# Editing a minibinder against FliW

How does a small helical protein hold a surface that mixes oily side chains, exposed backbone and charges of both signs? It has to cover the nonpolar patches without leaving polar groups stripped of water and unpaired. That is the problem posed by this site on FliW, a flagellar assembly protein from Thermithiobacillus.

Target sequence: MNNSTTITTRFGPLHPDASKQLQCLSPILGFEDLRQFILLDVPDYRPFLWLQSLEEPGLAFVLTEPRYFGLHYDLAECARQQKLAVEQLRLLVMVILPENASESIRAHKLGPLWFDAAQRSFGQWVIDAGQVRDGVLAAAGELDQESGGTAELPCMVLAPAGGAS

Starting binder, 65 residues: MSEKEKKKEVYYLELKLMLSDDPEVREELSKYSDEFLDEVFKEAREYFKKIFGDDDDLDEFLKNF

A model of the two together, with the target as the first chain:
């Protein structure tokens, strides 16, 4: 196997640099074998970011800030549970793209990803119903039932408000 | 379809292409000029900035990655 590798991704070839690699310390549910990622910031696609696997080149997760979904996490509690310094910690949520433009973009609200800049590491914070009742997650507007753990951002909110309709 | 509705659909298609690399989506997007697509992305960024504000701290945080 080649020690200096180019990984072909949907964003083109990547040349992984050890200084850019993120270590996954708390695995993403369903992807427990994947530990090496890079976080991609493609300016045209902001506010969306891409968490690209270095072990499965065809696999990436789409992320954005919780605030776009009206989600507000207790960052201090996340830091406490993960044994991290809160000052270096940010949370992002994984996004689910709808089947068509008339439907909402959704987010996995019970499984945000924490990112630690000092350690260059990240993991998934899996939140259960008890923790929701204890207030580790607040959502603007009505909280969802526990049935799916998603929040919605309508795709249609991306259009400017019209003048006369 | 109004131009604003068209731009919303085009933005959705750009996101869909990024997630799936669907050849049907790629073909549909090829019908638009680069200038129009640039406007779509610019308007989306300005919309998110207007509604949700800037987060300069996120940009600084991302420099570490």

Every structure and binding outcome here is a computational prediction, not a measurement. Each trial edits the binder and compares the result with the working design, the best one so far.

## Trial 1: R45M

In what direction, if any, does R45M move predicted binding? Downward. In the binder's third helix, R45 forms a salt bridge with target D44. Methionine is long but uncharged, and the variant has no reliable pose, which suggests that the charge pair helps position the binder.

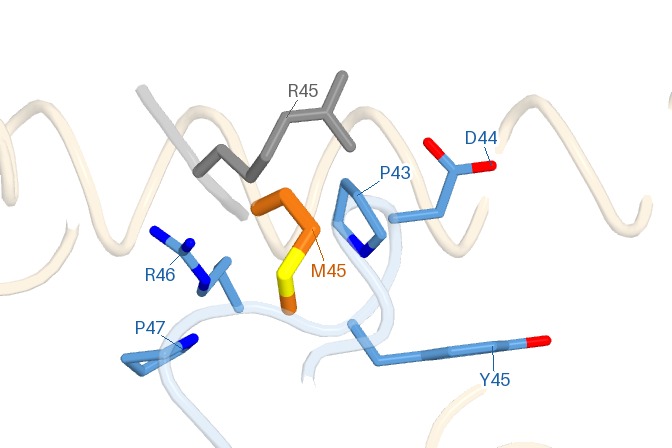
Binder edit R45M near target D44 and R46, with the old side chain gray, the new one orange and target residues blue. Dashes in these pictures mark polar contacts in a single prediction; some don't hold up in repeat predictions, and the text doesn't count them.

## Trial 2: L19Y

Is L19Y a gain, a loss or neutral for predicted binding? Neutral. Binder L19, in the first helix, rests on target V62 and L97 and makes a backbone hydrogen bond to R10. Tyrosine preserves all this and adds hydrogen bonds to the target backbone at V95 and L97, perhaps only repaying the cost of burying its hydroxyl. Leucine stays.

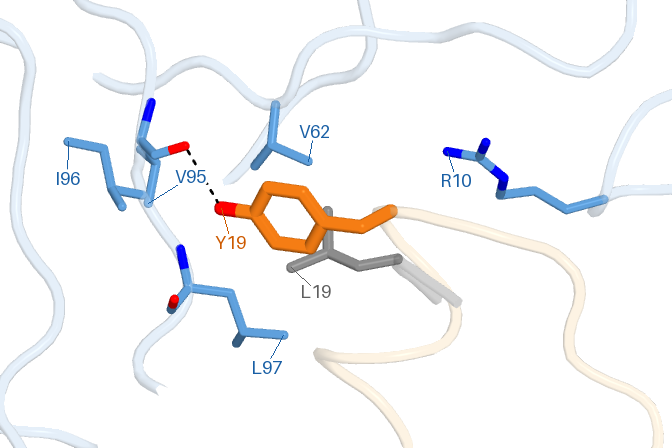
L19Y with target R10, V62, V95 and L97.

## Trial 3: F65H

Would F65H disrupt binding? Yes, the prediction is weaker. The binder's last residue lies against target L22 and A117. Histidine keeps A117 but trades L22 for F115, and its smaller, more polar ring probably suits this oily patch less well.

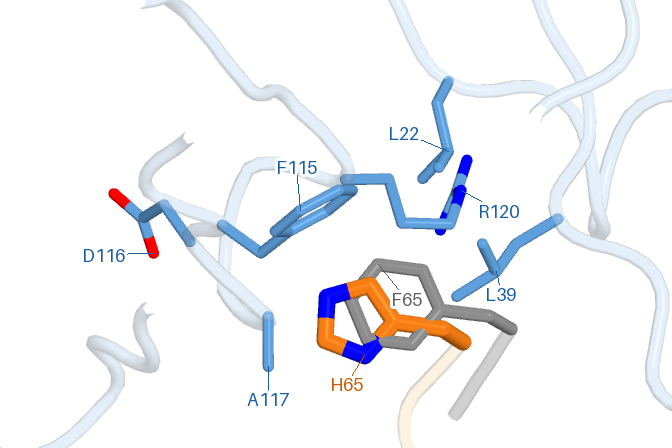
F65H with target L22, F115 and A117.

## Trial 4: F52L

Where does F52L land relative to the working design? On par in predicted binding. Like phenylalanine, leucine in this third-helix position touches target Y68 and makes a backbone hydrogen bond to R67, and it also reaches P47. A ring seems optional, though F52 remains.

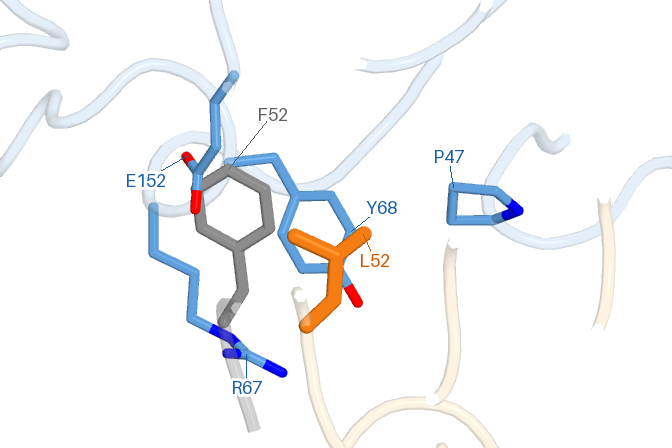
F52L with target P47, R67 and Y68.

## Trial 5: D55E and N64E

Do D55E and N64E together weaken the interaction? Yes, they are predicted to. Binder loop residue D55 pairs with target R90, close to the like-charged E65, while the longer glutamate pairs with R46 instead. In the fourth helix, binder E64 retains the contact with target A117 and adds a backbone hydrogen bond to R120. These contacts do not clearly explain the loss or single out either edit.

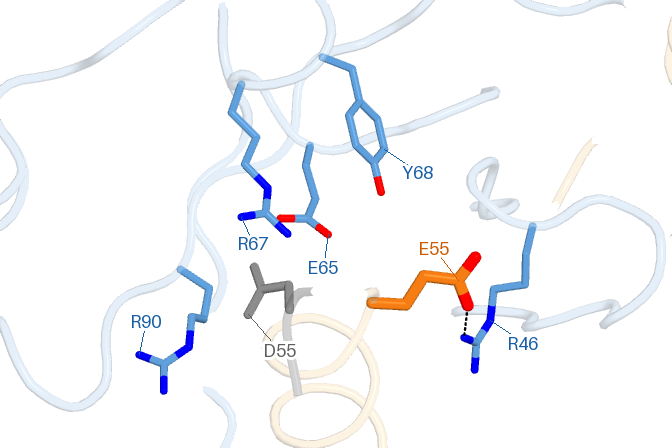
D55E with target R46, E65 and R90.

## Trial 6: Y12I and L58D

Which way do Y12I and L58D move predicted binding? Neither way. In the binder's first helix, Y12 lies along the target's P98–A101 loop and hydrogen-bonds to its backbone. Isoleucine gives up those bonds but still touches P98 and A101, while binder K16 picks up backbone bonds to the loop. In the fourth helix, position 58 swaps packing on target E65 and R90 for a salt bridge with R46. The effects may offset each other, and neither edit is kept.

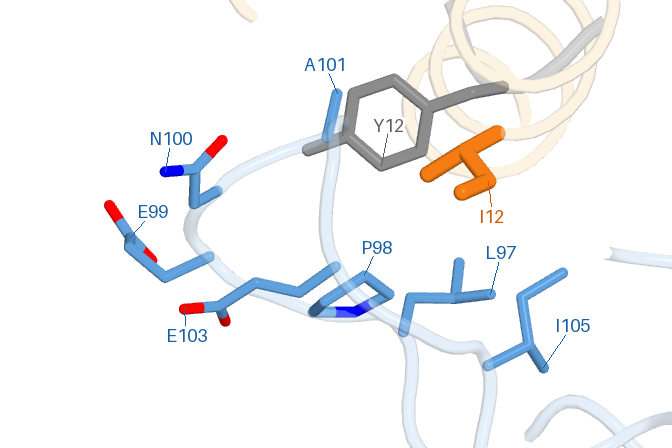
Y12I with target P98, E99, N100 and A101.

## Trial 7: K4Y and L58K

Are K4Y and L58K a gain, a loss or neutral? A predicted loss. Near the binder's N-terminus, tyrosine reaches target A159 and P160, where lysine had no steady partner. Binder K58 only grazes target E65 and R90, which leucine lay against. A positive charge near R90 may be unwelcome, but the pair leaves the cause open.

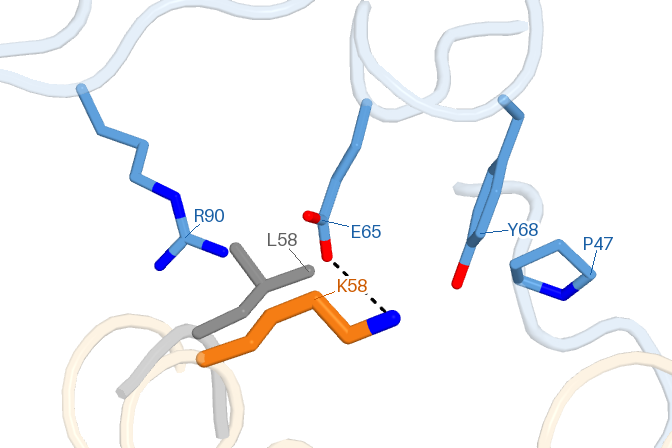
L58K with target P47, E65 and R90.

## Trial 8: M18F

Would M18F disrupt binding? No, predicted binding is about the same, but the binder shifts. First-helix M18 nestles among target F11, Y45 and W50, whereas phenylalanine meets I96, and binder Y12 loses its hold on target P98 and E99. A rigid ring may not fit where flexible methionine does. M18 stays.

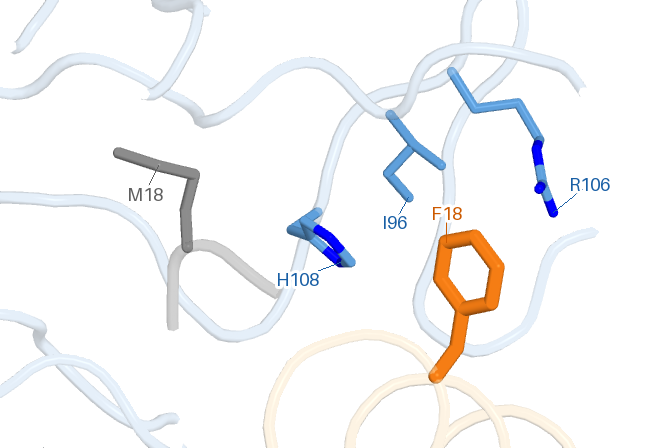
M18F with target I96, R106 and H108, the old binder laid onto the new pose.

## Trial 9: Y12A

Where does Y12A land? Below the working design, with no dependable predicted pose. Alanine removes both the ring and the hydroxyl that engage the target's P98–A101 loop. Since the variant with isoleucine held up, the likelier problem is too little nonpolar bulk.

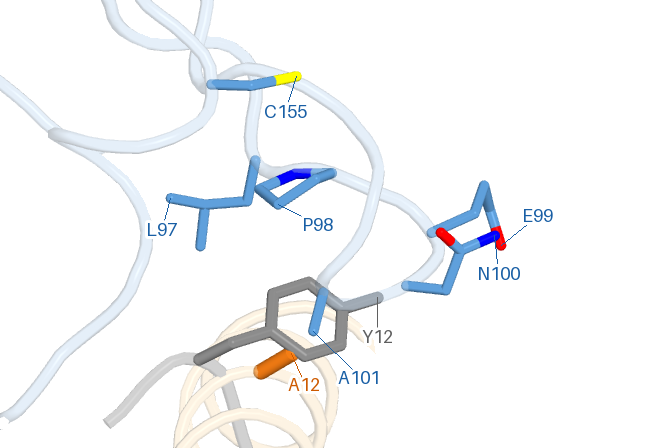
Y12A with target P98, E99, N100 and A101.

## Trial 10: E43L and R45Y

Do E43L and R45Y weaken the interaction? Yes, the predicted loss is large, and no pose is trustworthy. Both sit in the binder's third helix, where E43 has no steady target contact and R45 pairs with target D44. Losing that charge fits the R45M result, although E43L may contribute.

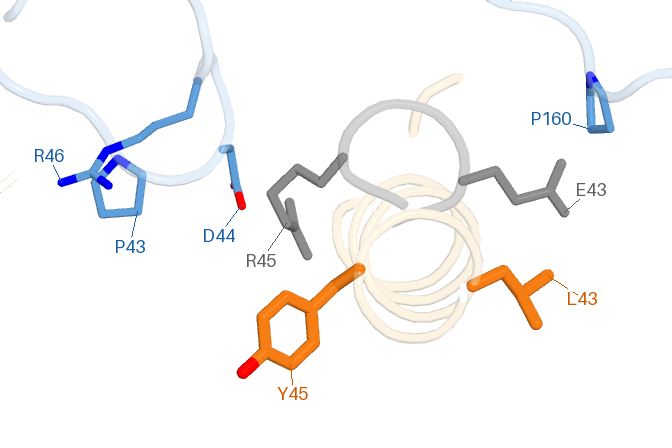
R45Y and E43L with target D44, R46 and P160, the variant laid onto the earlier design's pose.

## Trial 11: F41M

In what direction does F41M move predicted binding? It stays put. Binder F41, in the third helix, leans on target D44 and Y45, and methionine keeps only Y45. Nonpolar contact with that tyrosine may be enough. The edit is not kept.

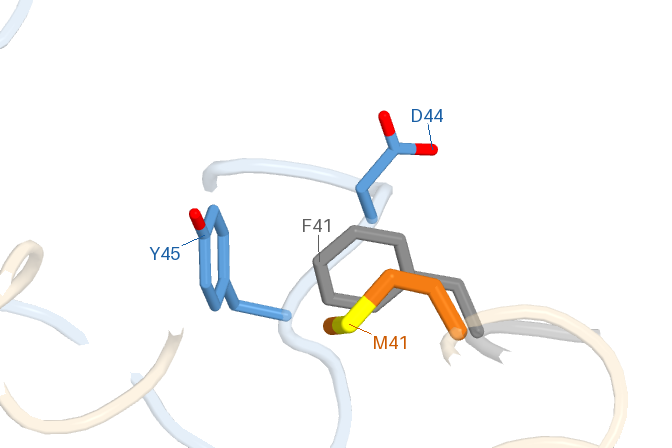
F41M with target D44 and Y45.

## Trial 12: K8R and F41I

Are K8R and F41I a gain, a loss or neutral? A predicted gain, and both enter the working design. Binder position 8, in the first helix, moves along the target's C-terminal stretch from M156, L158 and A159 to C155 and V157. Binder I41 still covers target D44 and Y45. Arginine's broad tip or isoleucine's compact shape may fit better, but neither is tested alone.

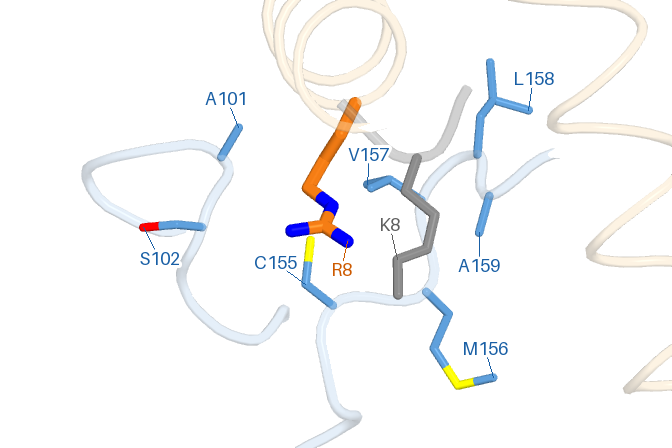
K8R with target C155, M156, V157, L158 and A159.

## Trial 13: K7Q and A44L

Would K7Q and A44L disrupt binding? Yes, predicted binding falls. First-helix K7 touches target L158, and glutamine lets go, while leucine at third-helix position 44 takes up a contact with L158 that alanine hardly made. Binder L15 also loses target Y45 and W50, so the pair may unsettle the first helix.

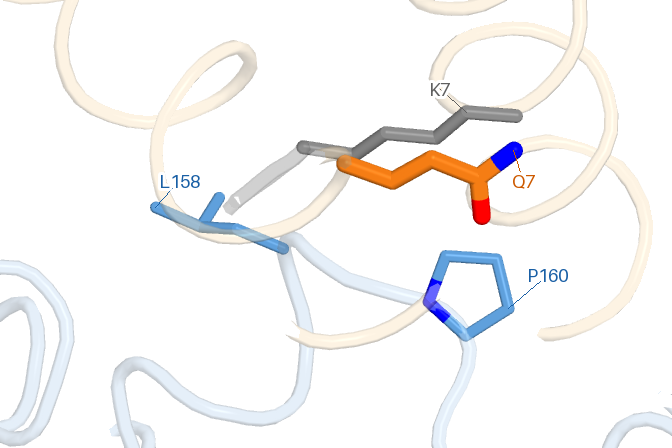
K7Q with target L158 and P160.

## Trial 14: Y12V

Where does Y12V land? Above the working design in predicted binding, so it is carried forward. Valine gives up tyrosine's hydrogen bonds but sits against target P98 and I105, and binder K16 now touches target L97 and bonds to the P98 backbone. A compact branched side chain may fill the space that alanine cannot while letting K16 approach. Isoleucine brought a similar rearrangement without a gain, but in a different background and alongside L58D.

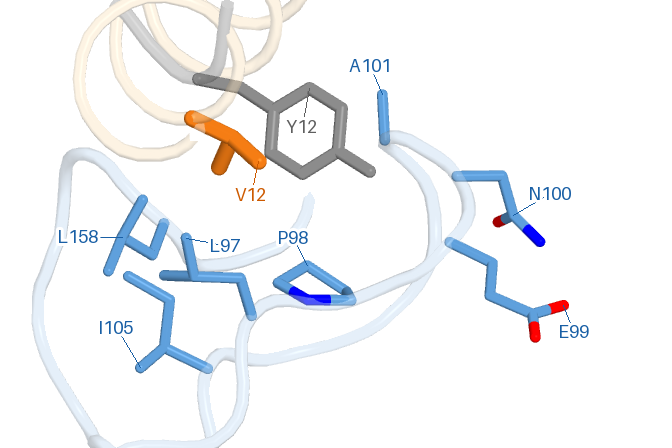
Y12V with target L97, P98 and I105.

## Trial 15: K16R

Does K16R weaken the interaction? No, it is predicted to tighten, and the edit is kept. One helical turn from binder V12, arginine still touches target L97, adds packing on E99, and moves the backbone hydrogen bond from P98 to E99. Its longer reach and flat, charged tip plausibly suit this loop.

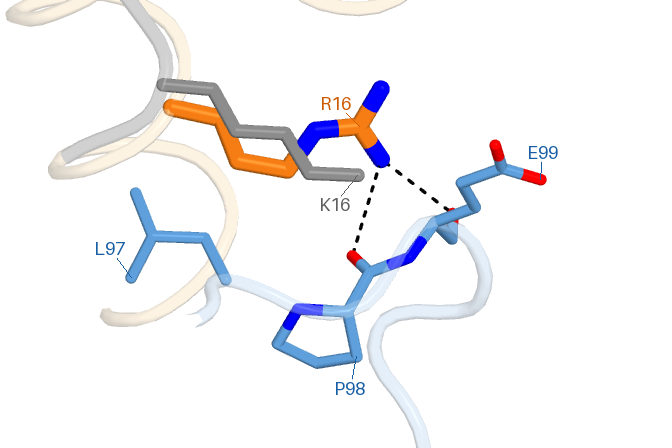
K16R with target L97, P98 and E99.

## Trial 16: I41E

Which way does I41E move predicted binding? Downward. Binder I41 covers target D44 and Y45. Glutamate keeps Y45 and even hydrogen-bonds to it, but brings a negative charge close to D44. Repulsion probably outweighs the new bond, as uncharged phenylalanine, methionine and isoleucine are all accommodated here.

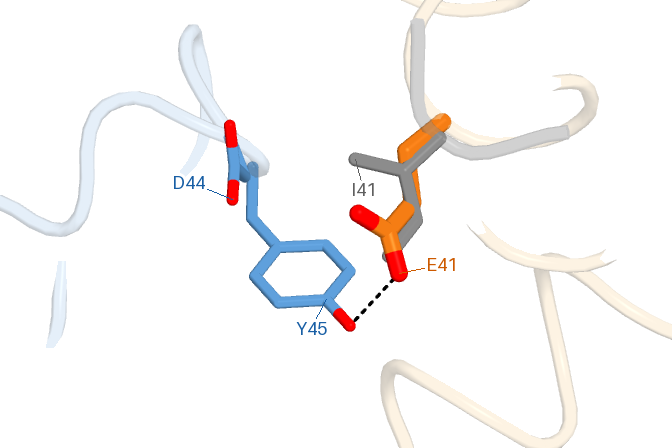
I41E with target D44 and Y45.

## Trial 17: S20G and V25A

Are S20G and V25A a gain, a loss or neutral? A large predicted loss, with no reliable pose. Binder loop residue S20 only brushes target R10, and second-helix V25 has no steady target contact, so the contacts explain little. A looser loop or a less well filled core could disturb the binder's own fold.

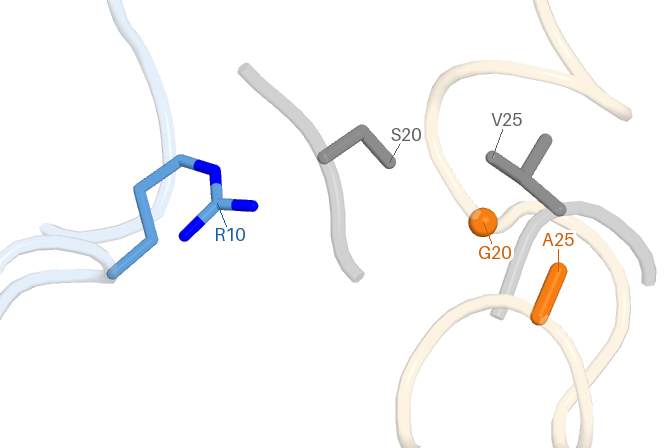
S20G and V25A with target R10, the variant laid onto the earlier design's pose.

## The final design

The best design carries K8R, Y12V, K16R and F41I. It is predicted to bind far better than the start, with a confidently modelled interface.

Final sequence: MSEKEKKREVYVLELRLMLSDDPEVREELSKYSDEFLDEVIKEAREYFKKIFGDDDDLDEFLKNF

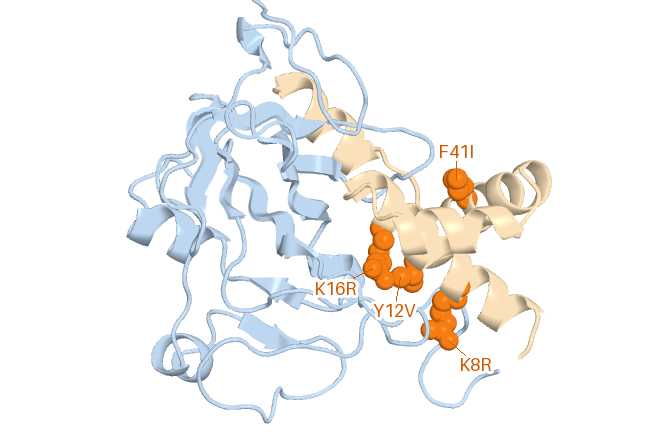
The whole final complex, with the target pale blue, the binder pale orange and the side chains that differ from the start as orange spheres.

## What FliW wants from a binder

The predictions favor a nonpolar first-helix face, with binder L15, M18 and L19 covering target Y45, W50, V62 and L97. Against the target's P98 loop, they favor valine at binder position 12 and arginine at 16. Binder R8, which in the final model bonds to the target's S102 backbone, has support only in combination with I41.

In the third helix, they favor an uncharged, nonpolar residue at 41 over target Y45, arginine at 45 opposite target D44, and phenylalanine or leucine at 52 against target Y68. Farther along, binder D55 and D59 pair with target R46, while binder F61, L62 and F65 cover the surface around target L49, F115 and L22.

The predictions argue against uncharged replacements for binder R45, an acid at 41, alanine at 12 and histidine at 65. They also counsel care in trimming residues such as binder S20 and V25, which may matter despite having little contact with the target.